Our target was a Rieske 2Fe-2S family protein from Pseudomonadota, and the site was a patch of its strands and loops.

Target sequence: MAFEDVCKQSLLGEGELVPLTVGKKEIVILWPDGGEPKAYDARCPHEGVSLGRGDFNGRILYCIAHGWVFDGRSGRCLQPTGWCMQEYPMRIENGMVQVDVSGA

We began with a helical minibinder of 82 residues: GGLRRIRRRLFRLARRLRRFRRRRRRRGESSPAVDAEINRLRDILDALIRRVSPSENGVDVNEVAAALERVRRAFEELRARQ

The predicted pose of the binder on its target:
């Protein structure tokens, strides 16, 4: 377990996707409408195109490469089914967002 | 492509609905009826976004565009009443 500071909490907004780098990993922090922010690997499970360049409307995330559609609350792929974005542990301490990418 | 342009319009309208709801909430103007209508329109837009995904077969661009326009008009009517 190795939490690292990634950004100030104030950078996050409900309904938004924030792309960040932690060490050598690209991640996205996704805050679905009515939900909680979560950290995910930025690589789309299909072919690894960055999800940080995708479209997010507060509910679903559209990957620009092959148009995979993900549920923002669960990280599960809706089209096609059977895939998930890779989630990383996240916490907020003293106004800082921290993410642990050691399990990658 | 026409699908790429329509997809961008679908996301833009969804973000407009999000901002409208947020602005009303900040002003203390929230209501369950308006929130329900916004959510209904967003559900339709989400379904249309899924239909224009390249992983889906047989997309009629004109049908999606017509559905998008109906949602846009419903939103404008909702806004006009507020």
């Amino acid at each position: 377990m190795a939490f690292e500071d990634v950004c100030k909490q104030s950078l996050l907004g409900e309904g938004e996707l924030v792309p960040l780098t932690v060490g050598k990993k690209e991640i996205v922090i996704l805050w679905p409408d009515g939900g909680e922010p979560k950290a995910y690997d930025a690589r789309c499970p299909h072919e690894g195109v960055s999800l940080g360049r995708g479209d997010f409307n507060g509910r679903i995330l559209y990957c620009i490469a092959h148009g995979w559609v993900f549920d923002g609350r669960s990280g599960r792929c809706l089209q096609p089914t059977g895939w998930c974005m890779q989630e990383y542990p996240m916490r907020i301490e003293n106004g800082m967002v921290q993410v642990d990418v050691s399990g990658a | 492509g026409g699908l790429r342009r329509i997809r961008r319009r679908l996301f833009r309208l969804a973000r407009r609905l999000r901002r409208f709801r947020r602005r009303r909430r900040r002003r203390g103007e929230s209501s369950p009826a308006v929130d329900a209508e916004i959510n209904r329109l967003r559900d339709i837009l989400d379904a249309l976004i899924r239909r224009v995904s390249p992983s889906e077969n047989g997309v009629d661009v004109n049908e999606v565009a017509a559905a998008l326009e109906r949602v846009r008009r419903a939103f404008e009517e909702l806004r006009a009443r507020q």

At this site the target offered acidic E14, D33 and D55, a loop carrying F56, N57 and R59, a strand surface including I60, Y62, G67 and V69, and a loop with L78 and Q79. The binder faced it with its first two helices. All structures and effects on binding were computed, not measured. Each mutant was built on the best design so far, the template, and compared with it.

## Mutant 1

The first mutant changed L to A at position 17 and S to A at position 53. Binder L17 had no steady partner, while S53, on helix 2, hydrogen-bonded to the backbone of target G67.

The modelled interface improved, and both substitutions entered the template. A53 rested against target Y62, while binder R15 reached target N57 and binder R50 reached target L78. A small nonpolar group plausibly suited the tyrosine ring, although A17, still out of contact, may have contributed indirectly.

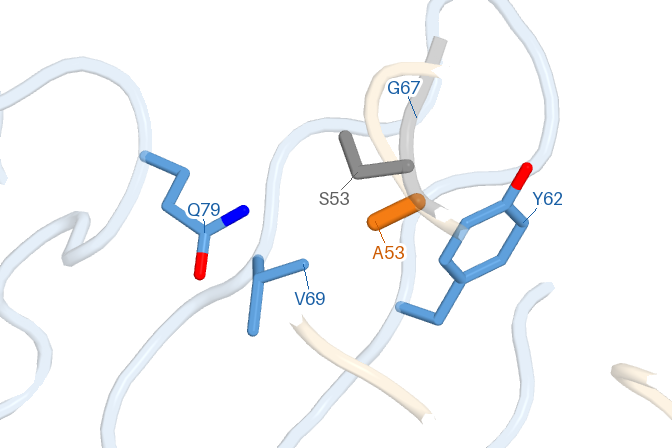
S to A at position 53 near target Y62 and G67, with the old side chain gray, the new one orange and target residues blue. The close-ups each come from a single predicted structure, whose polar contacts are dashed; the description keeps to bonds found in a majority of the models.

## Mutant 2

Next came R to Q at position 25 and D to Y at position 46. Binder R25 only grazed target E14, whereas D46, on helix 2, hydrogen-bonded to target N57, formed a salt bridge with R59 and lay against I60.

The modelled interface deteriorated sharply. The binder could no longer be placed reliably. A likely cause was replacing a compact carboxylate, well matched to an amide and an arginine, with a bulky neutral ring.

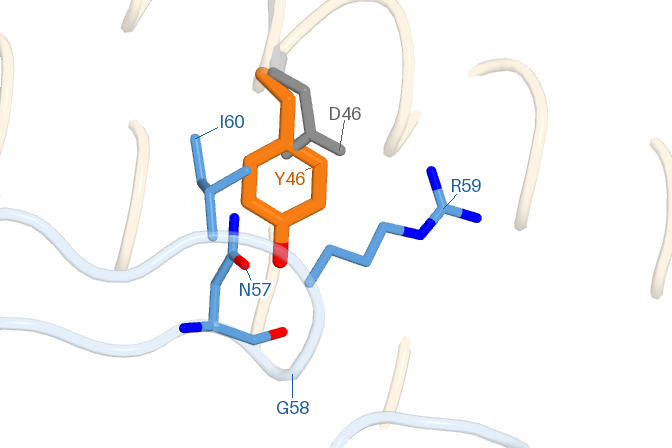
D to Y at position 46, laid onto the template's pose beside target N57, R59 and I60.

## Mutant 3

This mutant combined R to I at position 7, R to N at position 22 and R to V at position 50. Binder R7 paired with target D55 and both packed against and hydrogen-bonded to Y62. Binder R22 brushed target E14, and R50 lay along target L78 and Q79, hydrogen-bonding to the latter.

Together they were expected to hurt badly. I7 kept only the packing on target Y62, and V50 had no steady partner. N22 gained a hydrogen bond to the target's E14 backbone, apparently too little to replace what the long, polar arginines had supplied.

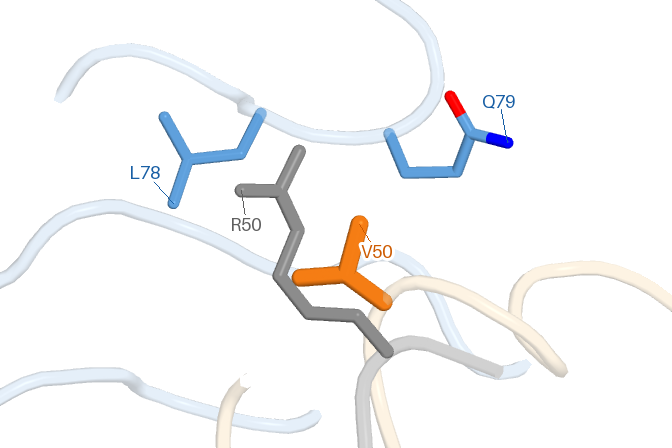
R to V at position 50, with target L78 and Q79.

## Mutant 4

Here the substitutions were D to Y at position 43 and D to E at position 46. Both aspartates formed salt bridges with target R59, and D46 also touched target N57 and I60.

A large deterioration of the modelled interface followed, leaving no trustworthy arrangement of the chains. Tyrosine removed a charge, and glutamate perhaps held the other too far out, but the two effects could not be separated.

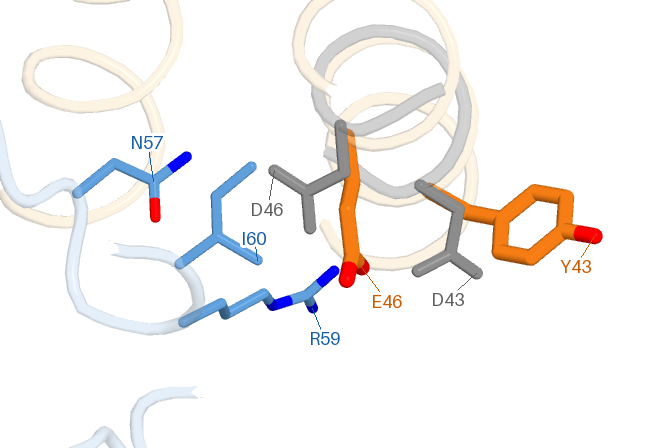
D to Y at position 43 and D to E at position 46, overlaid on the template's pose near target N57, R59 and I60.

## Mutant 5

On helix 1, F to Q at position 11 came with R to H at position 22. Binder F11 spread across target D55, F56, N57, I60 and Y62, while R22 scarcely reached target E14.

This pair was expected to hurt severely, and the prediction settled on no clear binding mode. Flexible, polar glutamine was probably a poor stand-in for a broad hydrophobic ring.

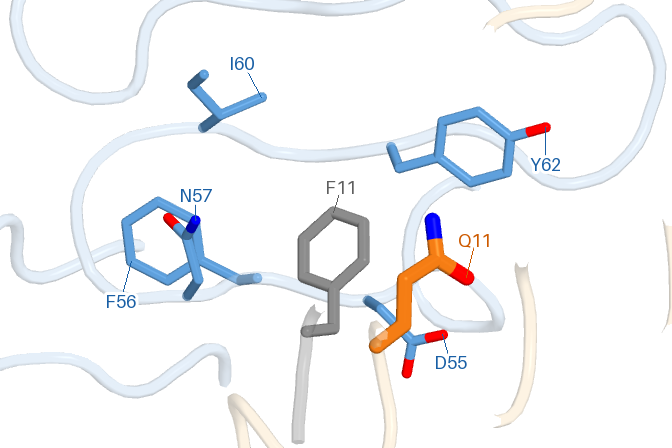
F to Q at position 11 among target D55, F56, N57, I60 and Y62.

## Mutant 6

The next set was A to S at position 14, A to E at position 33 and P to A at position 54. Binder A14 sat against target N57, A33 had no steady contact, and P54 skimmed target Q79.

The modelled interface improved, so all three were carried forward. S14 kept the packing and added a hydrogen bond to target N57, and neighbouring binder R15 gained one to the target's F56 backbone. Contacts at positions 33 and 54 were unchanged. That made the small added hydroxyl the most visible explanation, though it was never tested alone.

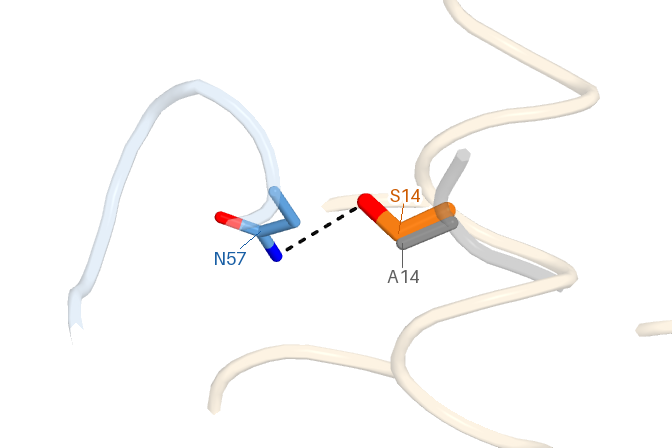
A to S at position 14, beside target N57.

## Mutant 7

Then came R to K at position 21 and A to V at position 53. Binder R21 lightly touched target D33, and A53 leaned on target Y62.

The modelled interface deteriorated greatly. K21 made no steady contact, while V53 touched more of the target, reaching Y62, V69 and Q79. However, binder D46 left target I60, and hydrogen bonds to target F56 and R59 disappeared, although binder R15 gained a salt bridge with target D55. The branched valine may have wedged the helix out of place.

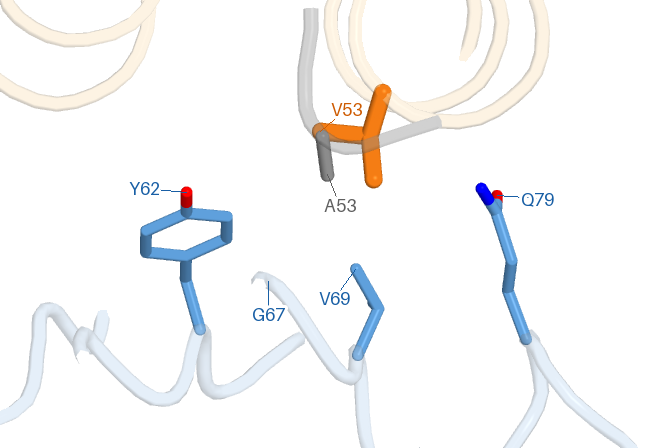
A to V at position 53, facing target Y62, V69 and Q79.

## Mutant 8

F to V at position 11 was paired with R to L at position 22. The phenylalanine covered target D55, F56, N57, I60 and Y62, and the arginine grazed target E14.

These substitutions were expected to hurt a great deal. V11 reached only target D55 and Y62, and L22 brushed target E16. New salt bridges formed elsewhere, but binder R7 lost its own with target D55. Valine was hydrophobic, yet seemingly too small to fill the ring's place.

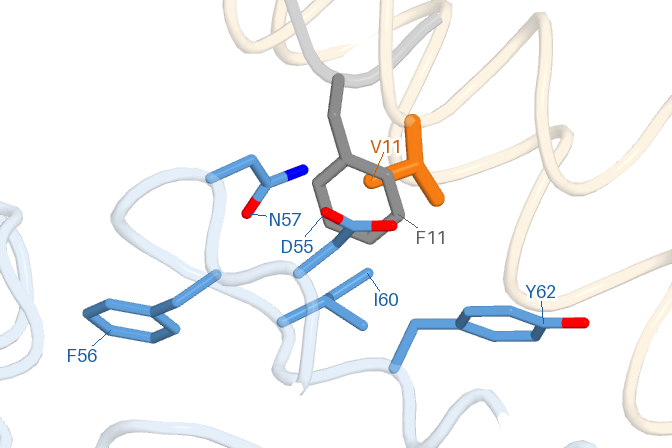
F to V at position 11, with target D55, F56, N57, I60 and Y62.

## Mutant 9

This mutant carried R to V at position 50, E to Q at position 56 and V to T at position 71. Only R50 engaged the target, at L78 and Q79. Binder E56 lay in a loop and V71 in helix 3.

The modelled interface deteriorated. V50 merely skimmed target V69 and Q79, and the other two stayed out of contact. Valine had neither arginine's reach nor its hydrogen-bonding groups, which likely accounted for the decline.

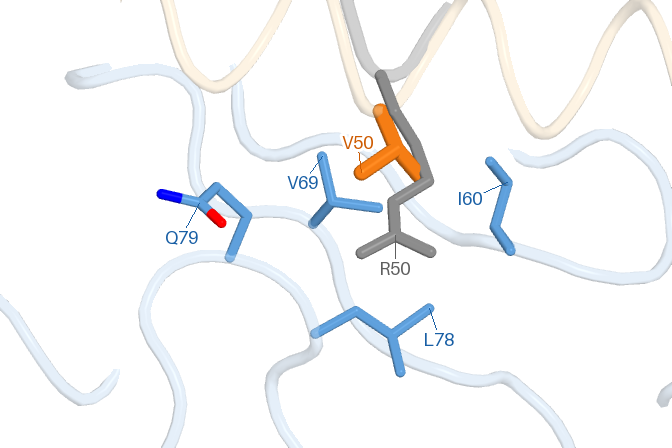
R to V at position 50, near target V69, L78 and Q79.

## Mutant 10

Now we had N to D at position 39 and V to L at position 61. Binder N39 hydrogen-bonded to target R59, while V61, on helix 3, had no steady partner.

The modelled interface was about as good as before, and the template stayed. D39 hardly touched target R59, and L61 remained uninvolved. The hydrogen bond seemed dispensable, and a nearby opposite charge did not guarantee a salt bridge.

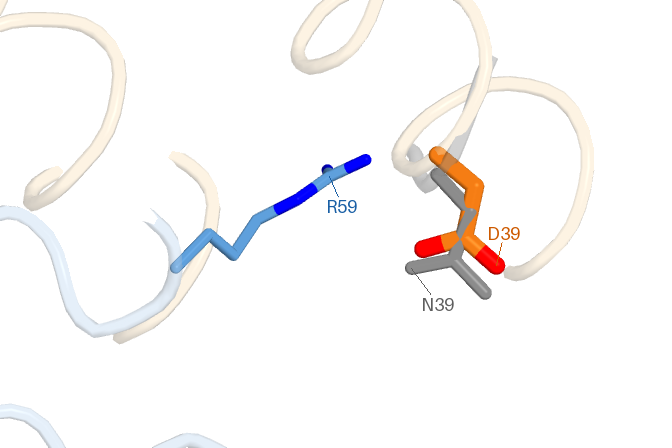
N to D at position 39, beside target R59.

## Mutant 11

N to D at position 39 returned, with I to S at position 44 and A to G at position 67. Of the old residues, only N39 held the target, through R59.

The combination was expected to make little difference and was not kept. D39 again just grazed target R59, and neither S44 nor G67 of the binder made steady contact, which may explain why they were tolerated.

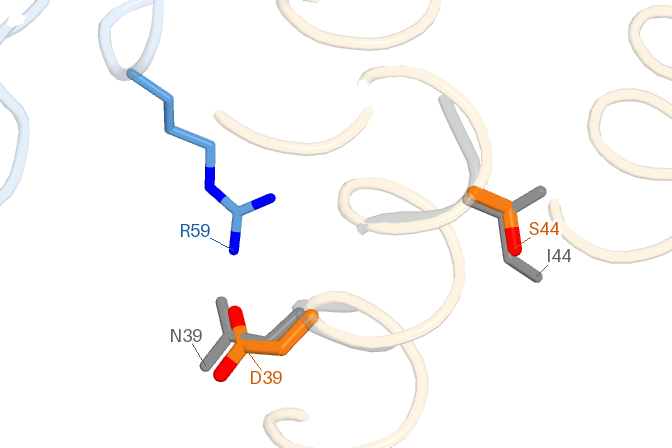
N to D at position 39 and I to S at position 44, with target R59.

## Mutant 12

Here G to Q at position 2 and R to A at position 40 accompanied R to V at position 50. The first two positions had no steady partners, while R50 gripped target L78 and Q79.

The modelled interface deteriorated steeply. Q2 and A40 stayed clear, and V50 kept target L78 but lost Q79. Binder A53 also left target Y62, and binder R15 left target N57. Valine at position 50 had now accompanied a decline in three different combinations, making it the leading suspect.

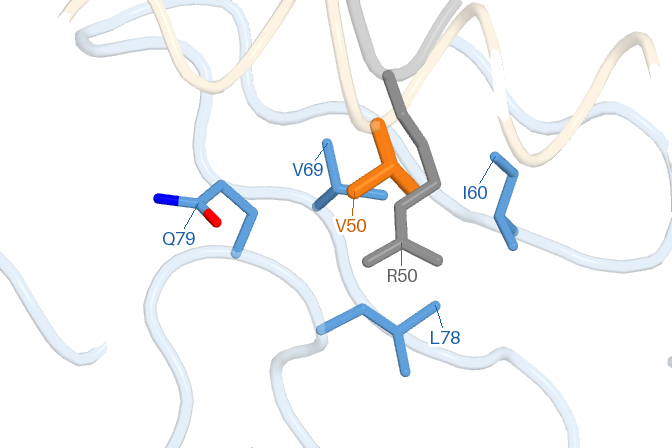
R to V at position 50, shown with target I60, V69, L78 and Q79.

## Mutant 13

R to G at position 15 came with I to S at position 44. Binder R15 hydrogen-bonded to the target's F56 backbone and rested on N57, while I44 had no steady contact.

The pair was expected to hurt. Neither new residue engaged the target, and binder S14 lost its packing against target N57. Since S44 had been tolerated in mutant 11, glycine was the likelier cause: it removed a side chain and may have loosened the helix.

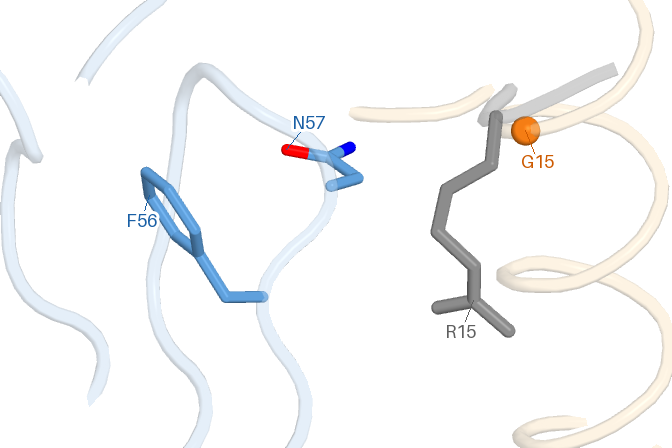
R to G at position 15, next to target F56 and N57.

## Mutant 14

The substitutions here were F to S at position 11 and R to Y at position 15. Both old residues touched target F56 and N57, and F11 also covered target D55, I60 and Y62.

The modelled interface deteriorated drastically, with no dependable placement of the binder. Losing the ring at position 11 fitted the earlier pattern, though tyrosine at position 15 could have added to the damage.

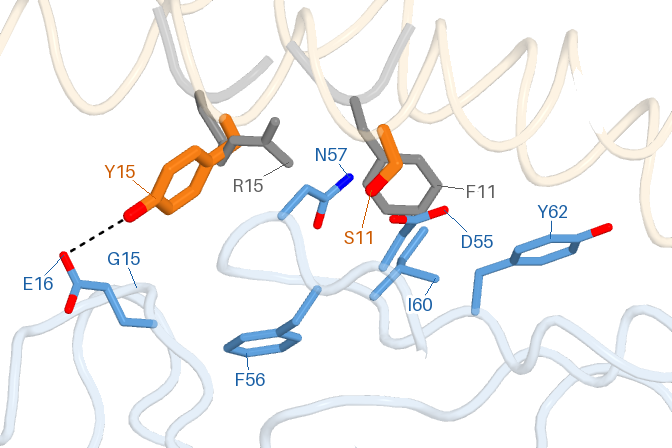
F to S at position 11 and R to Y at position 15, near target D55, F56, N57 and Y62.

## Mutant 15

This mutant joined F to Y at position 11, R to F at position 15 and D to E at position 46. All three old residues met target N57. Binder F11 also covered the patch around target Y62, R15 bonded to the target's F56 backbone, and D46 paired with target R59.

They were expected to hurt heavily, and no convincing complex emerged. Two substitutions were conservative, so the fit may have left little room for an extra hydroxyl or methylene, but any of the three could have been responsible.

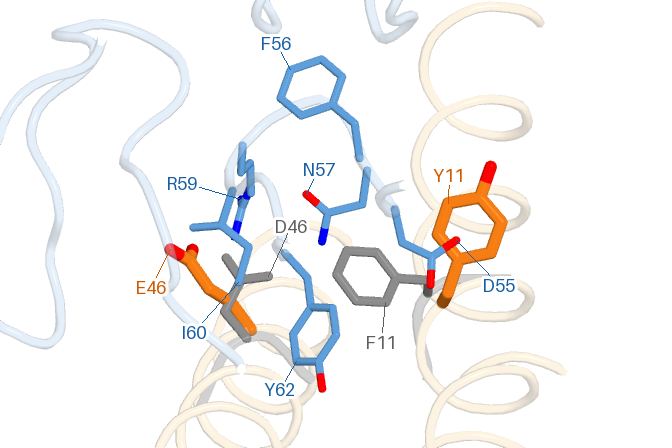
F to Y at position 11 and D to E at position 46, laid onto the template's pose by target N57, R59 and Y62.

## Mutant 16

Next were R to S at position 18 and R to Q at position 42. Binder R18 hydrogen-bonded to the target's E14 backbone and touched G15 and D33. Binder R42 paired with target D33 and bonded to the N57 backbone, but also pressed against the target's positively charged R59.

The modelled interface improved, and this mutant became the template. S18 hydrogen-bonded to target D33, and neutral Q42 stayed against target R59. Binder R22 now formed a salt bridge with target D33 and engaged E14. Relief of charge repulsion and room for R22 were both plausible contributors.

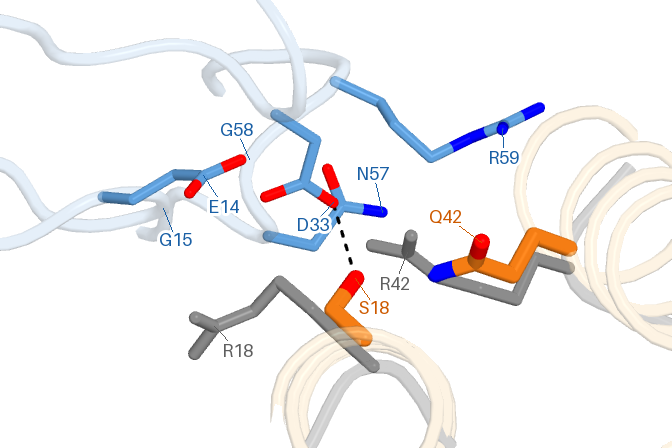
R to S at position 18 and R to Q at position 42, with target E14, D33, N57 and R59.

## Mutant 17

R to T at position 21 was combined with R to N at position 50. Binder R21 only brushed target D33, while R50 lay across target L78 and Q79, hydrogen-bonding to Q79.

The change was expected to hurt greatly. T21 had no steady partner, and N50 made only glancing contact with target I60 and V69. Asparagine could form hydrogen bonds but was probably too short to reach arginine's partners.

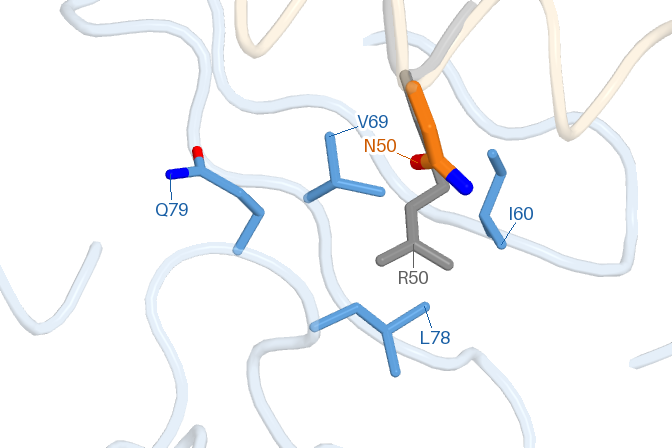
R to N at position 50, among target I60, V69, L78 and Q79.

## Mutant 18

D to Q at position 43 came with R to E at position 50. The aspartate formed a salt bridge with target R59, and the arginine held target L78 and Q79.

The modelled interface deteriorated severely. Q43 lost contact, E50 kept only a backbone hydrogen bond to target Q79, and binder I49 came off target I60. The missing salt bridge and the lost arginine packing may both have mattered.

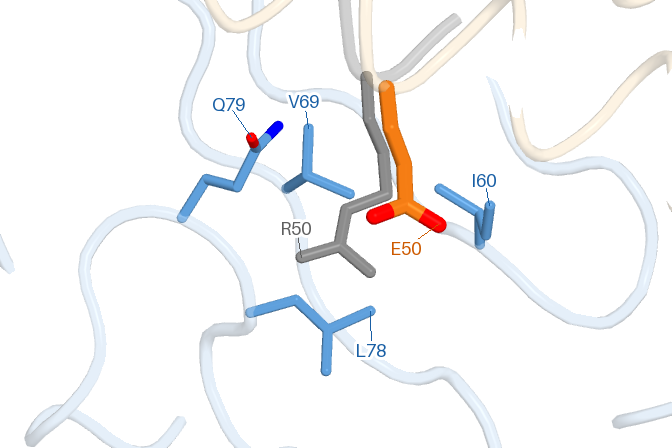
R to E at position 50, beside target I60, L78 and Q79.

## The resulting design

The best design was mutant 16, which included the substitutions of mutants 1 and 6. Its interface was confidently modelled and predicted to be far better than the starting one.

Final sequence: GGLRRIRRRLFRLSRRASRFRRRRRRRGESSPEVDAEINRLQDILDALIRRVAASENGVDVNEVAAALERVRRAFEELRARQ

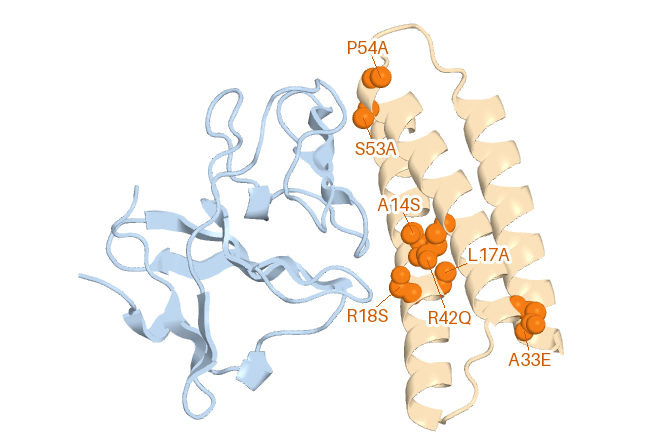
The whole final complex, with the target pale blue, the binder pale orange and side chains that differ from the start as orange spheres.

So what did this target want? The predictions favored three main anchors on the binder: phenylalanine at position 11 across target D55, F56, N57 and Y62, a short acidic side chain at 46 against target N57 and R59, and a long arginine at 50 along target L78 and Q79. In support, binder R7 and D43 formed salt bridges with target D55 and R59, binder R15 held the target's F56 backbone, and binder I49 covered target I60.

Around these, the predictions favored small or neutral residues: serines at 14 and 18 bonding to target N57 and D33, alanine at 53 against target Y62, and glutamine at 42 beside target R59. Because substitutions always came in groups, each preference remained an inference. On that evidence, the things to avoid were replacing F11, enlarging D46, shortening R50, stripping the side chain from position 15, crowding position 53 and putting positive charge against target R59.